# Substitutions in a nanobody directed at a DUF1287 protein

The target was a bacterial DUF1287 domain-containing protein.

Target sequence: MCGTASLTRQLQAQPILNMQPGDVLIRGGFPGHAVIVMDMAENAAGEKIYLLAQSYMPAQDIHILNNPNNKTMSPWYVLNNQDDIQTPEYFFTKEQLKTW

Starting nanobody, numbered sequentially along the chain: QVQLQESGGGLVQAGGSLRLSCAASGNISSIYTMGWYRQAPGKEREFVAAIFIDGEAFYADSVKGRFTISRDNAKNTVYLQMNSLKPEDTAVYYCASDQNGYWGQGTQVTVSS

Predicted structure:
């Protein structure tokens, strides 16, 4: 069966500022974990926000993840090149964004 | 409890405009973000626009440049101005507060060719 380590061989690195819906944040350690970029939105200044959903491979239940570090914008996350990404259960670095 | 009530839906020809309203009532002090979602028959719900309490607005790519979300905090009402409407915009439009999971009953928008 395919684990997160096997899945990372199928994915390509994606610079965080190039994020698009369908991209994944993935860590292949023990335990492995992946989340999916579900939606993105943009304001007039070009600033982007995004939603994350929990995914296990193969995905069976999809849950939108609250943003624990921004109560007023939760469940939205702010796209930037400075901060790593904290979800309710797991921490991801900006370098862990992958695209298909 | 919070109640969200949409209005302003209807039938319009392609290229036309509509303005939706969403009035919030009840225990509204906990609502920071309001937004619009839409769902066409047989399709998944789709994000349209969100506006935060400070007035900052964000849009899905499919509507950016055509739709404008605004809010009147004194009236606890959010508006969606929809311009340059296309048949693809046909859907039930729902007002929502994502943070609290509150949803309106929806208002139908139908765009004919």
């Amino acid at each position: 069966m395919c684990g997160t380590a096997s899945l990372t061989r199928q994915l390509q690195a994606q610079p965080i500022l190039n994020m698009q819906p369908g991209d994944v944040l993935i860590r292949g350690g023990f335990p492995g974990h992946a989340v999916i970029v579900m939606d993105m939105a943009e304001n007039a200044a070009g600033e982007k926000i995004y939603l994350l959903a929990q995914s296990y491979m193969p995905a069976q239940d999809i849950h939108i993840l609250n943003n624990p570090n921004n109560k007023t914008m939760s469940p939205w996350y702010v796209l930037n090149n400075q901060d790593d990404i904290q979800t309710p259960e797991y921490f991801f670095t900006k370098e862990q964004l992958k695209t298909w | 409890q919070v109640q969200l009530q949409e209005s302003g839906g209807g039938l319009v020809q392609a290229g036309g405009s509509l303005r939706l309203s969403c009035a919030a009532s009840g225990n509204i002090s906990s609502i920071y973000t309001m937004g619009w979602y839409r769902q066409a028959p047989g399709k998944e719900r789709e994000f349209v626009a969100a506006i935060f309490i400070d007035g900052e607005a964000f849009y899905a790519d499919s509507v950016k440049g055509r739709f404008t979300i605004s809010r009147d905090n004194a009236k606890n009402t959010v508006y969606l101005q929809m311009n340059s409407l296309k048949p693809e915009d046909t859907a039930v439009y729902y007002c929502a507060s994502d943070q609290n999971g509150y949803w309106g009953q929806g208002t139908q928008v139908t765009v004919s060719s």

All structures and binding changes described here were predicted by a computational model rather than measured.

## 1. Y32S

Tyr32, in the binder's CDR1, lay against the target loop residues Lys71 and Thr72. The Y32S variant was predicted to bind about as well as the starting design, which remained the baseline. Serine only grazed Thr72, while binder Asp98 gained a hydrogen bond to target Trp76. Either the ring contributed little or the new bond offset its loss.

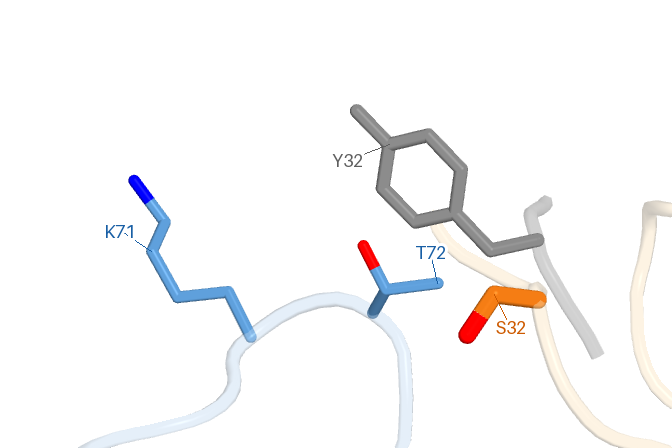
Y32S beside target Lys71 and Thr72, with the old side chain in gray, the new one in orange and target residues in blue. These views use one predicted model apiece and draw its polar contacts as dashes; the text counts only contacts that most of the models share.

## 2. T33E/F58L

Thr33 in CDR1 brushed target Thr72, and Phe58 in CDR2 covered the target strand residues Ala41, Glu42, Asn43, Glu47 and Ile49. For T33E/F58L, predicted binding deteriorated sharply, and the pair was discarded. The complex could not be modelled reliably, and either the added charge or the lost ring may have been responsible.

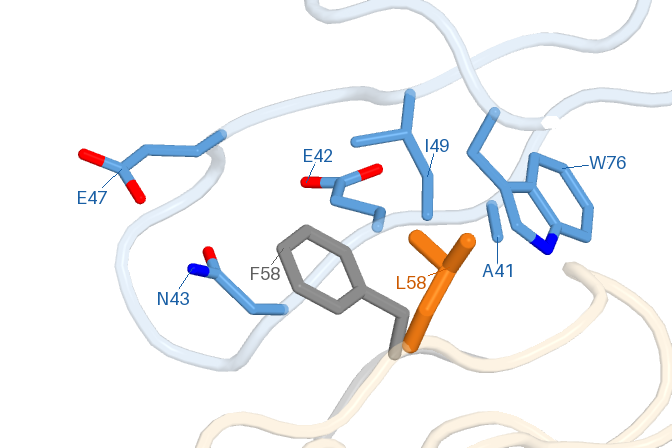
F58L, superimposed on the earlier pose, with target Ala41, Glu42, Asn43, Glu47, Ile49 and Trp76.

## 3. F52Y

Phe52 in CDR2 rested against a hydrophobic patch formed by target Ile49, Met73 and Trp76. In the presence of F52Y, modelled binding appeared greatly diminished, so phenylalanine stayed. No dependable pose emerged, but tyrosine adds only a hydroxyl, which may have been costly to bury among nonpolar side chains.

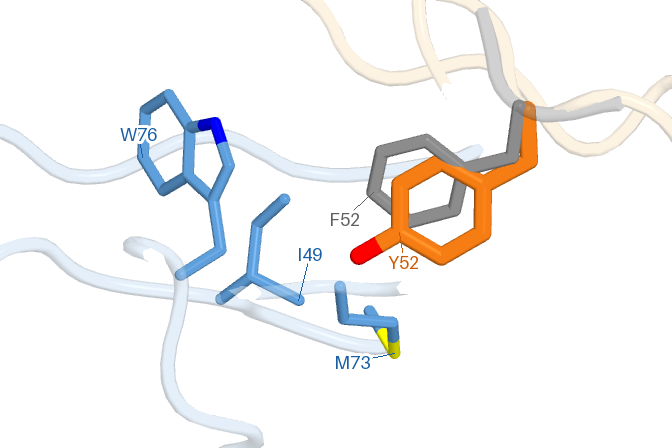
F52Y, superimposed on the earlier pose, with target Ile49, Met73 and Trp76.

## 4. E56Y

Glu56 in CDR2 hydrogen-bonded to target Asn43 and sat near the like charge of target Glu47. With E56Y, the nanobody was expected to be a far poorer binder than the baseline, which was retained. Its placement was uncertain. Although the charge was gone, a bulky ring may have been unable to preserve the bond to Asn43.

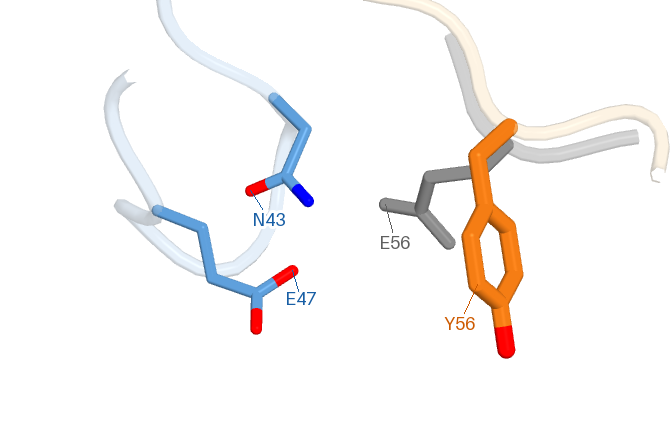
E56Y with target Asn43 and Glu47.

## 5. F58Y

Binder Phe58, which spanned the target strands around Ala41 and Ile49, was replaced by tyrosine. This variant was predicted to bind much like the baseline and was not adopted. Tyr58 kept the original packing, reached target Met73 and hydrogen-bonded to target Glu47. The bond perhaps only repaid the cost of displacing water from both partners.

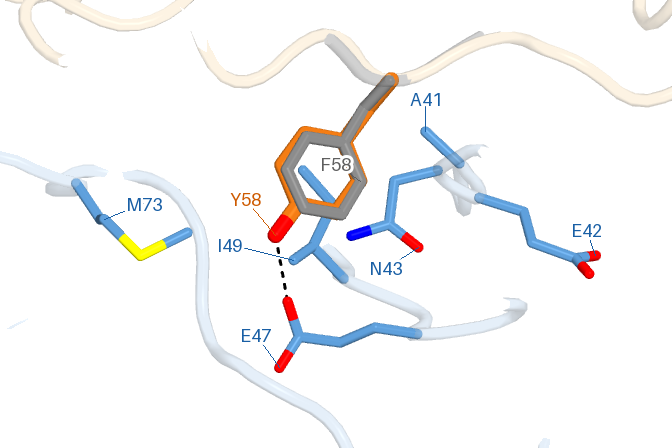
F58Y with target Ala41, Glu42, Asn43, Glu47, Ile49 and Met73.

## 6. F52Y/A57L

In CDR2, Phe52 contacted target Ile49, Met73 and Trp76, whereas Ala57 only skimmed target Glu42 and Asn43. For F52Y/A57L, computed binding deteriorated severely, and the baseline stood. No credible complex was obtained. F52Y alone had caused a large loss, so little could be inferred about the leucine.

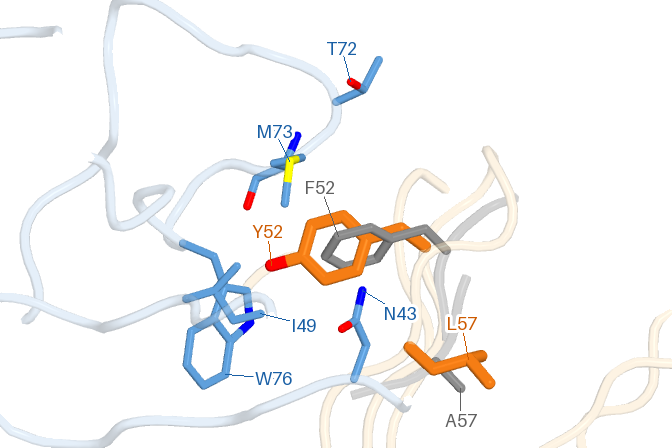
F52Y/A57L, superimposed on the earlier pose, with target Asn43, Ile49, Thr72, Met73 and Trp76.

## 7. Y59I

Tyr59 in CDR2 shared a backbone-to-backbone hydrogen bond with target Glu42. In the presence of Y59I, predicted binding appeared much weaker, and tyrosine was kept. The variant could not be placed with confidence. Isoleucine offers the same backbone groups, so the contact did not explain the loss, although its branched side chain may have disturbed the local conformation.

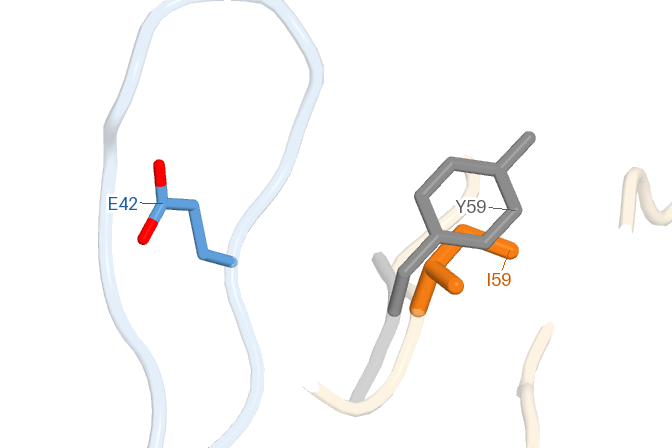
Y59I with target Glu42.

## 8. F58W

Tryptophan replaced binder Phe58, whose ring lay across target Ala41, Glu42, Asn43, Glu47 and Ile49. With F58W, the binder was expected to be on par with the baseline, which did not change. Trp58 preserved those contacts and added target Lys48, suggesting that this surface accepted a larger ring without rewarding it.

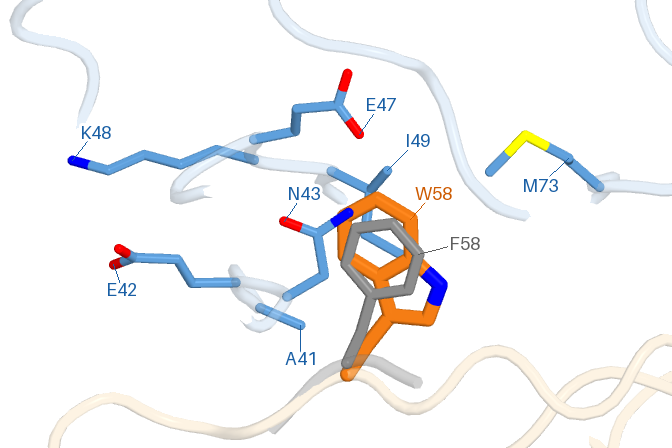
F58W with target Ala41, Glu42, Asn43, Glu47, Lys48, Ile49 and Met73.

## 9. Y32F/T33K

In CDR1, Tyr32 leaned against target Lys71 and Thr72, and Thr33 lightly touched the latter. The Y32F/T33K variant was predicted to bind far worse and was set aside. It yielded no trustworthy pose. Because position 32 had tolerated serine, the long, charged lysine was the likelier cause, though it was not tested alone.

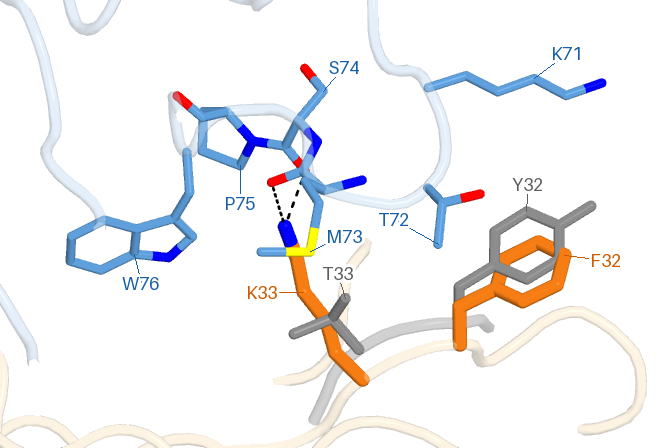
Y32F/T33K with the target loop from Lys71 to Trp76.

## 10. Y32I/F58H

Binder Tyr32 met the target loop at Lys71 and Thr72, while binder Phe58 covered the strands. For Y32I/F58H, modelled binding fell steeply, and neither substitution was kept. The binding geometry was unresolved. Histidine, smaller and more polar than phenylalanine, may have covered the strands poorly, but an effect of isoleucine could not be excluded.

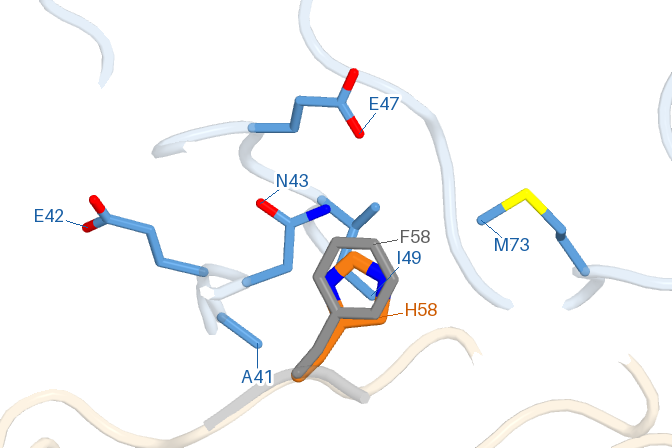
F58H, superimposed on the earlier pose, with target Ala41, Glu42, Asn43, Glu47, Ile49 and Met73.

## 11. F52L

Leucine replaced binder Phe52, which had contacted target Ile49, Met73 and Trp76. In the presence of F52L, computed binding appeared essentially unaffected, and the baseline was retained. Leu52 packed against Met73 alone, while binder Asp98 gained a hydrogen bond to Trp76. A smaller hydrophobic residue thus seemed adequate, possibly helped by that bond.

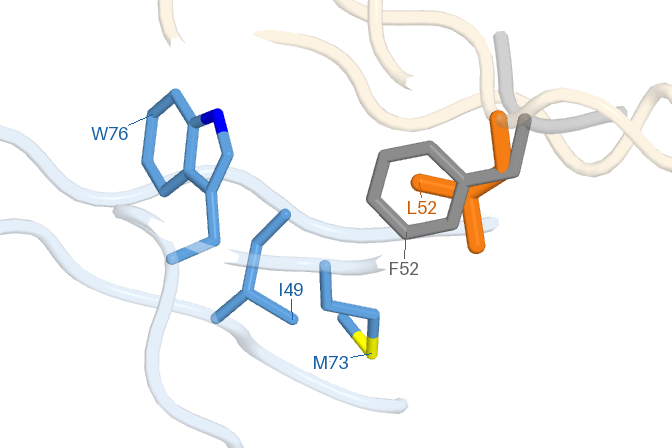
F52L with target Ile49, Met73 and Trp76.

## 12. E56N

Binder Glu56, bonded to target Asn43 but close to the negative charge of target Glu47, became asparagine. With E56N, the nanobody was expected to be a better binder, and it became the baseline. Asn56 kept the hydrogen bond without the charge. The small amide probably relieved repulsion while fitting a polar site that tyrosine had not suited.

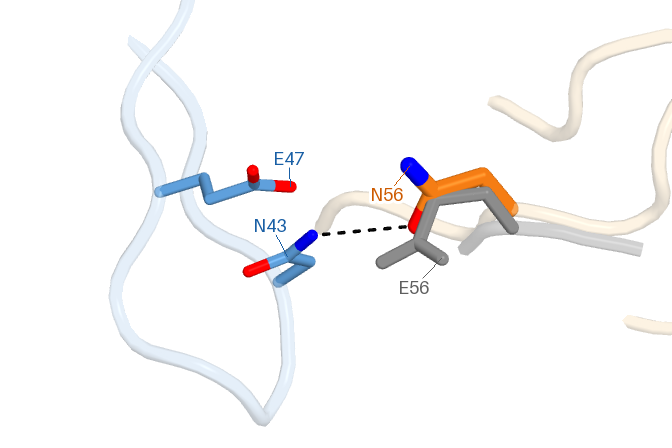
E56N with target Asn43 and Glu47.

## 13. Y32H/F52W

In the new baseline, binder Tyr32 contacted target Thr72, and binder Phe52 still met Ile49, Met73 and Trp76. The Y32H/F52W variant was predicted to bind about equally well and was not carried forward. Trp52 kept the hydrophobic contacts, reached Thr72 and hydrogen-bonded to its backbone, and binder Phe58 gained contact with Met73. His32 scarcely reached Thr72, so gains and losses may have cancelled.

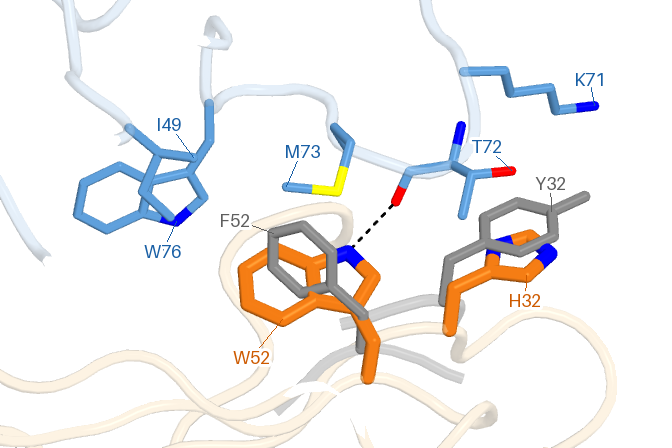
Y32H/F52W with target Ile49, Lys71, Thr72, Met73 and Trp76.

## 14. T33N/D98F

Binder Thr33 made only glancing contact with target Thr72, Met73 and Ser74. Asp98, in CDR3, lay against target Pro75 and hydrogen-bonded to Trp76. For T33N/D98F, predicted binding improved, and both substitutions joined E56N in the baseline.

Asn33 hydrogen-bonded to the backbone of Thr72 and Ser74, while Phe98 packed against Pro75 and Trp76. The binder's framework Tyr37 also gained a hydrogen bond to target Asp39. An amide suits exposed loop backbone, and a phenyl ring suits the faces of proline and tryptophan, so either or both may have helped.

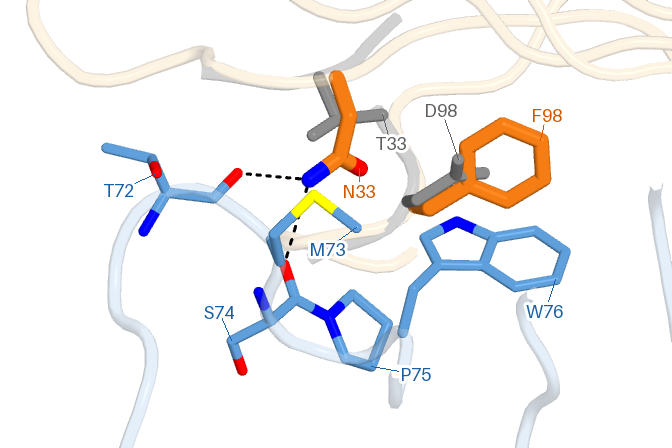
T33N/D98F with the target loop from Thr72 to Trp76.

## 15. F52Y

F52Y was introduced into the updated baseline, where binder Phe52 still touched target Ile49, Met73 and Trp76. In its presence, modelled binding appeared diminished, and it was rejected. Tyr52 stayed against Met73 and Trp76 and hydrogen-bonded to the Met73 backbone, but it left Ile49, and binder Phe98 lost its packing against Trp76. Accommodating the hydroxyl apparently cost more than the bond returned.

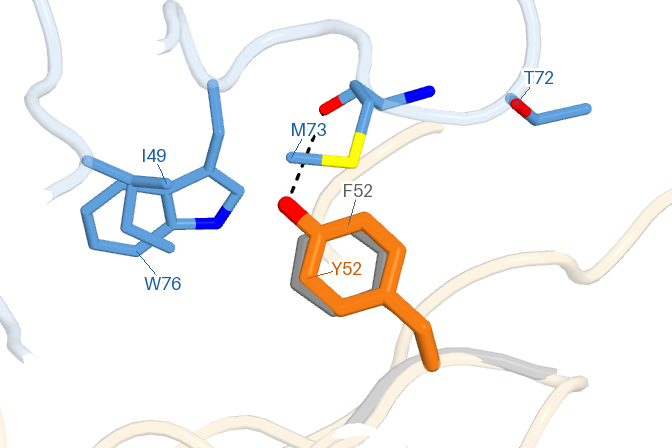
F52Y with target Ile49, Thr72, Met73 and Trp76.

## 16. F58D

Aspartate replaced binder Phe58, which had covered target Ala41, Glu42, Asn43, Glu47 and Ile49. With F58D, the nanobody was expected to be a much poorer binder, and the baseline stood. No reliable pose was found. The substitution plausibly removed a broad packing surface while bringing negative charge toward Glu42 and Glu47.

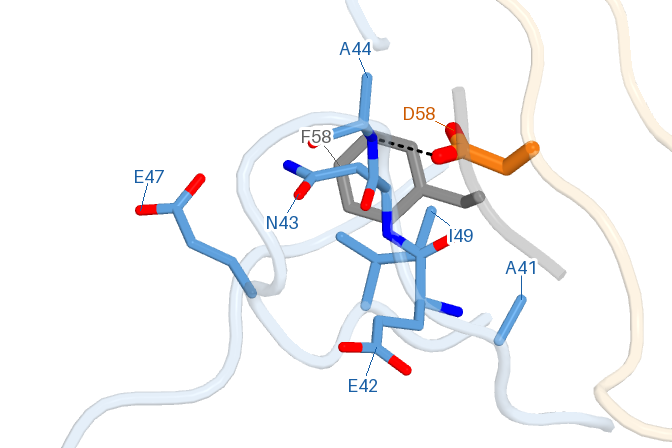
F58D with target Ala41, Glu42, Asn43, Ala44, Glu47 and Ile49.

## 17. N33R/A50Q

Binder Asn33 bonded to the backbone of target Thr72 and Ser74, and Ala50 in CDR2 just reached target Trp76. The N33R/A50Q variant was predicted to bind far worse and was dropped.

Arg33 bonded to the backbone of Thr72, Met73 and Ser74, Gln50 grazed Ile49 and Trp76, and binder Lys64 gained packing against target Glu42. However, binder Tyr37 and Phe47 lost their respective bond and packing with target Asp39, and binder Phe52 left Ile49. The larger side chains may have shifted the binder away from the strands.

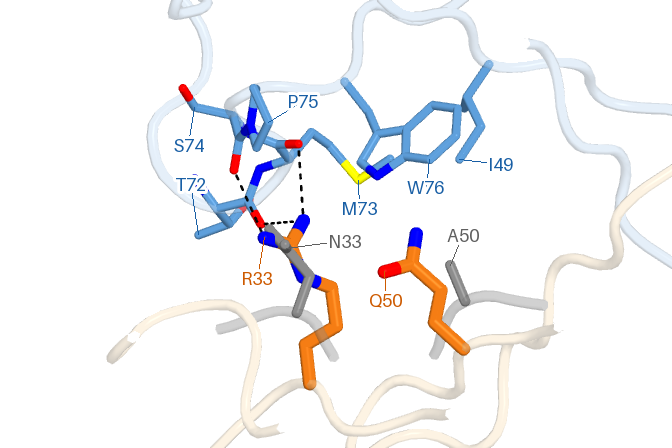
N33R/A50Q with target Ile49 and the loop from Thr72 to Trp76.

## 18. F52M/F58S

Binder Phe52 met target Ile49, Met73 and Trp76, while binder Phe58 covered the adjoining strands, including Glu47. For F52M/F58S, computed binding deteriorated greatly, leaving the baseline unchanged.

Met52 lost Ile49, Ser58 lost Glu47, and binder Asn56 no longer bonded to target Asn43. New contacts from binder Asn33, Tyr37 and Phe98 to target Met73, Asp39 and Leu51, respectively, did not compensate. Since position 52 had tolerated leucine, losing the ring at 58 was the likelier cause, though the effects were not separated.

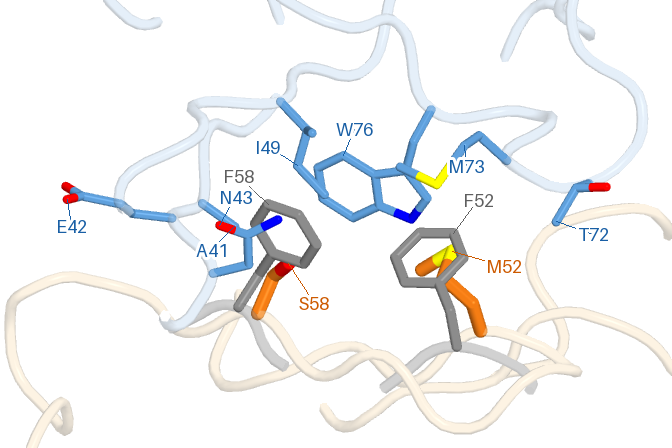
F52M/F58S with target Ala41, Glu42, Asn43, Ile49, Thr72, Met73 and Trp76.

## The final design and the target's preferences

The best design, T33N/E56N/D98F, was predicted to bind far better than the starting nanobody, and its interface was modelled with moderate confidence.

Final sequence: QVQLQESGGGLVQAGGSLRLSCAASGNISSIYNMGWYRQAPGKEREFVAAIFIDGNAFYADSVKGRFTISRDNAKNTVYLQMNSLKPEDTAVYYCASFQNGYWGQGTQVTVSS

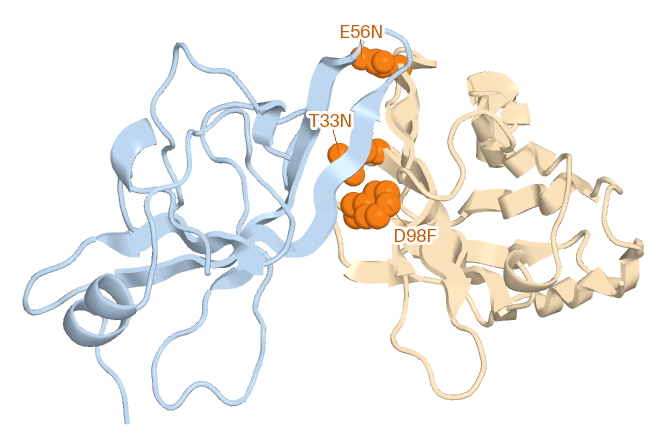
The whole final complex, with the target in pale blue, the binder in pale orange and the substituted side chains as orange spheres.

The predictions favored a hydrophobic center with neutral hydrogen-bonding residues around it. Binder position 58 called for a large aromatic side chain across the target strands, with phenylalanine, tyrosine and tryptophan performing alike. Position 52, facing target Ile49, Met73 and Trp76, accepted phenylalanine, leucine or, in a paired substitution, tryptophan. At position 56, asparagine kept the bond to target Asn43 without repelling Glu47. Along the target loop, binder Asn33 and Phe98 were favored as a pair, the amide meeting backbone and the ring meeting Pro75 and Trp76. Position 32 seemed less demanding.

Unchanged binder residues completed the modelled interface. Tyr37 bonded to target Asp39, Phe47 lay against Asp39, Ala41 and Trp76, and target Glu42 formed a backbone bond with Tyr59 and a salt bridge with Lys64.

The predictions disfavored tyrosine at 52 or 56, isoleucine at 59 and acidic residues near target Glu47. They also disfavored smaller residues at 58 and charged residues at 33, although that evidence came mostly from paired substitutions. Added hydrogen bonds brought no predicted gain when established packing was lost.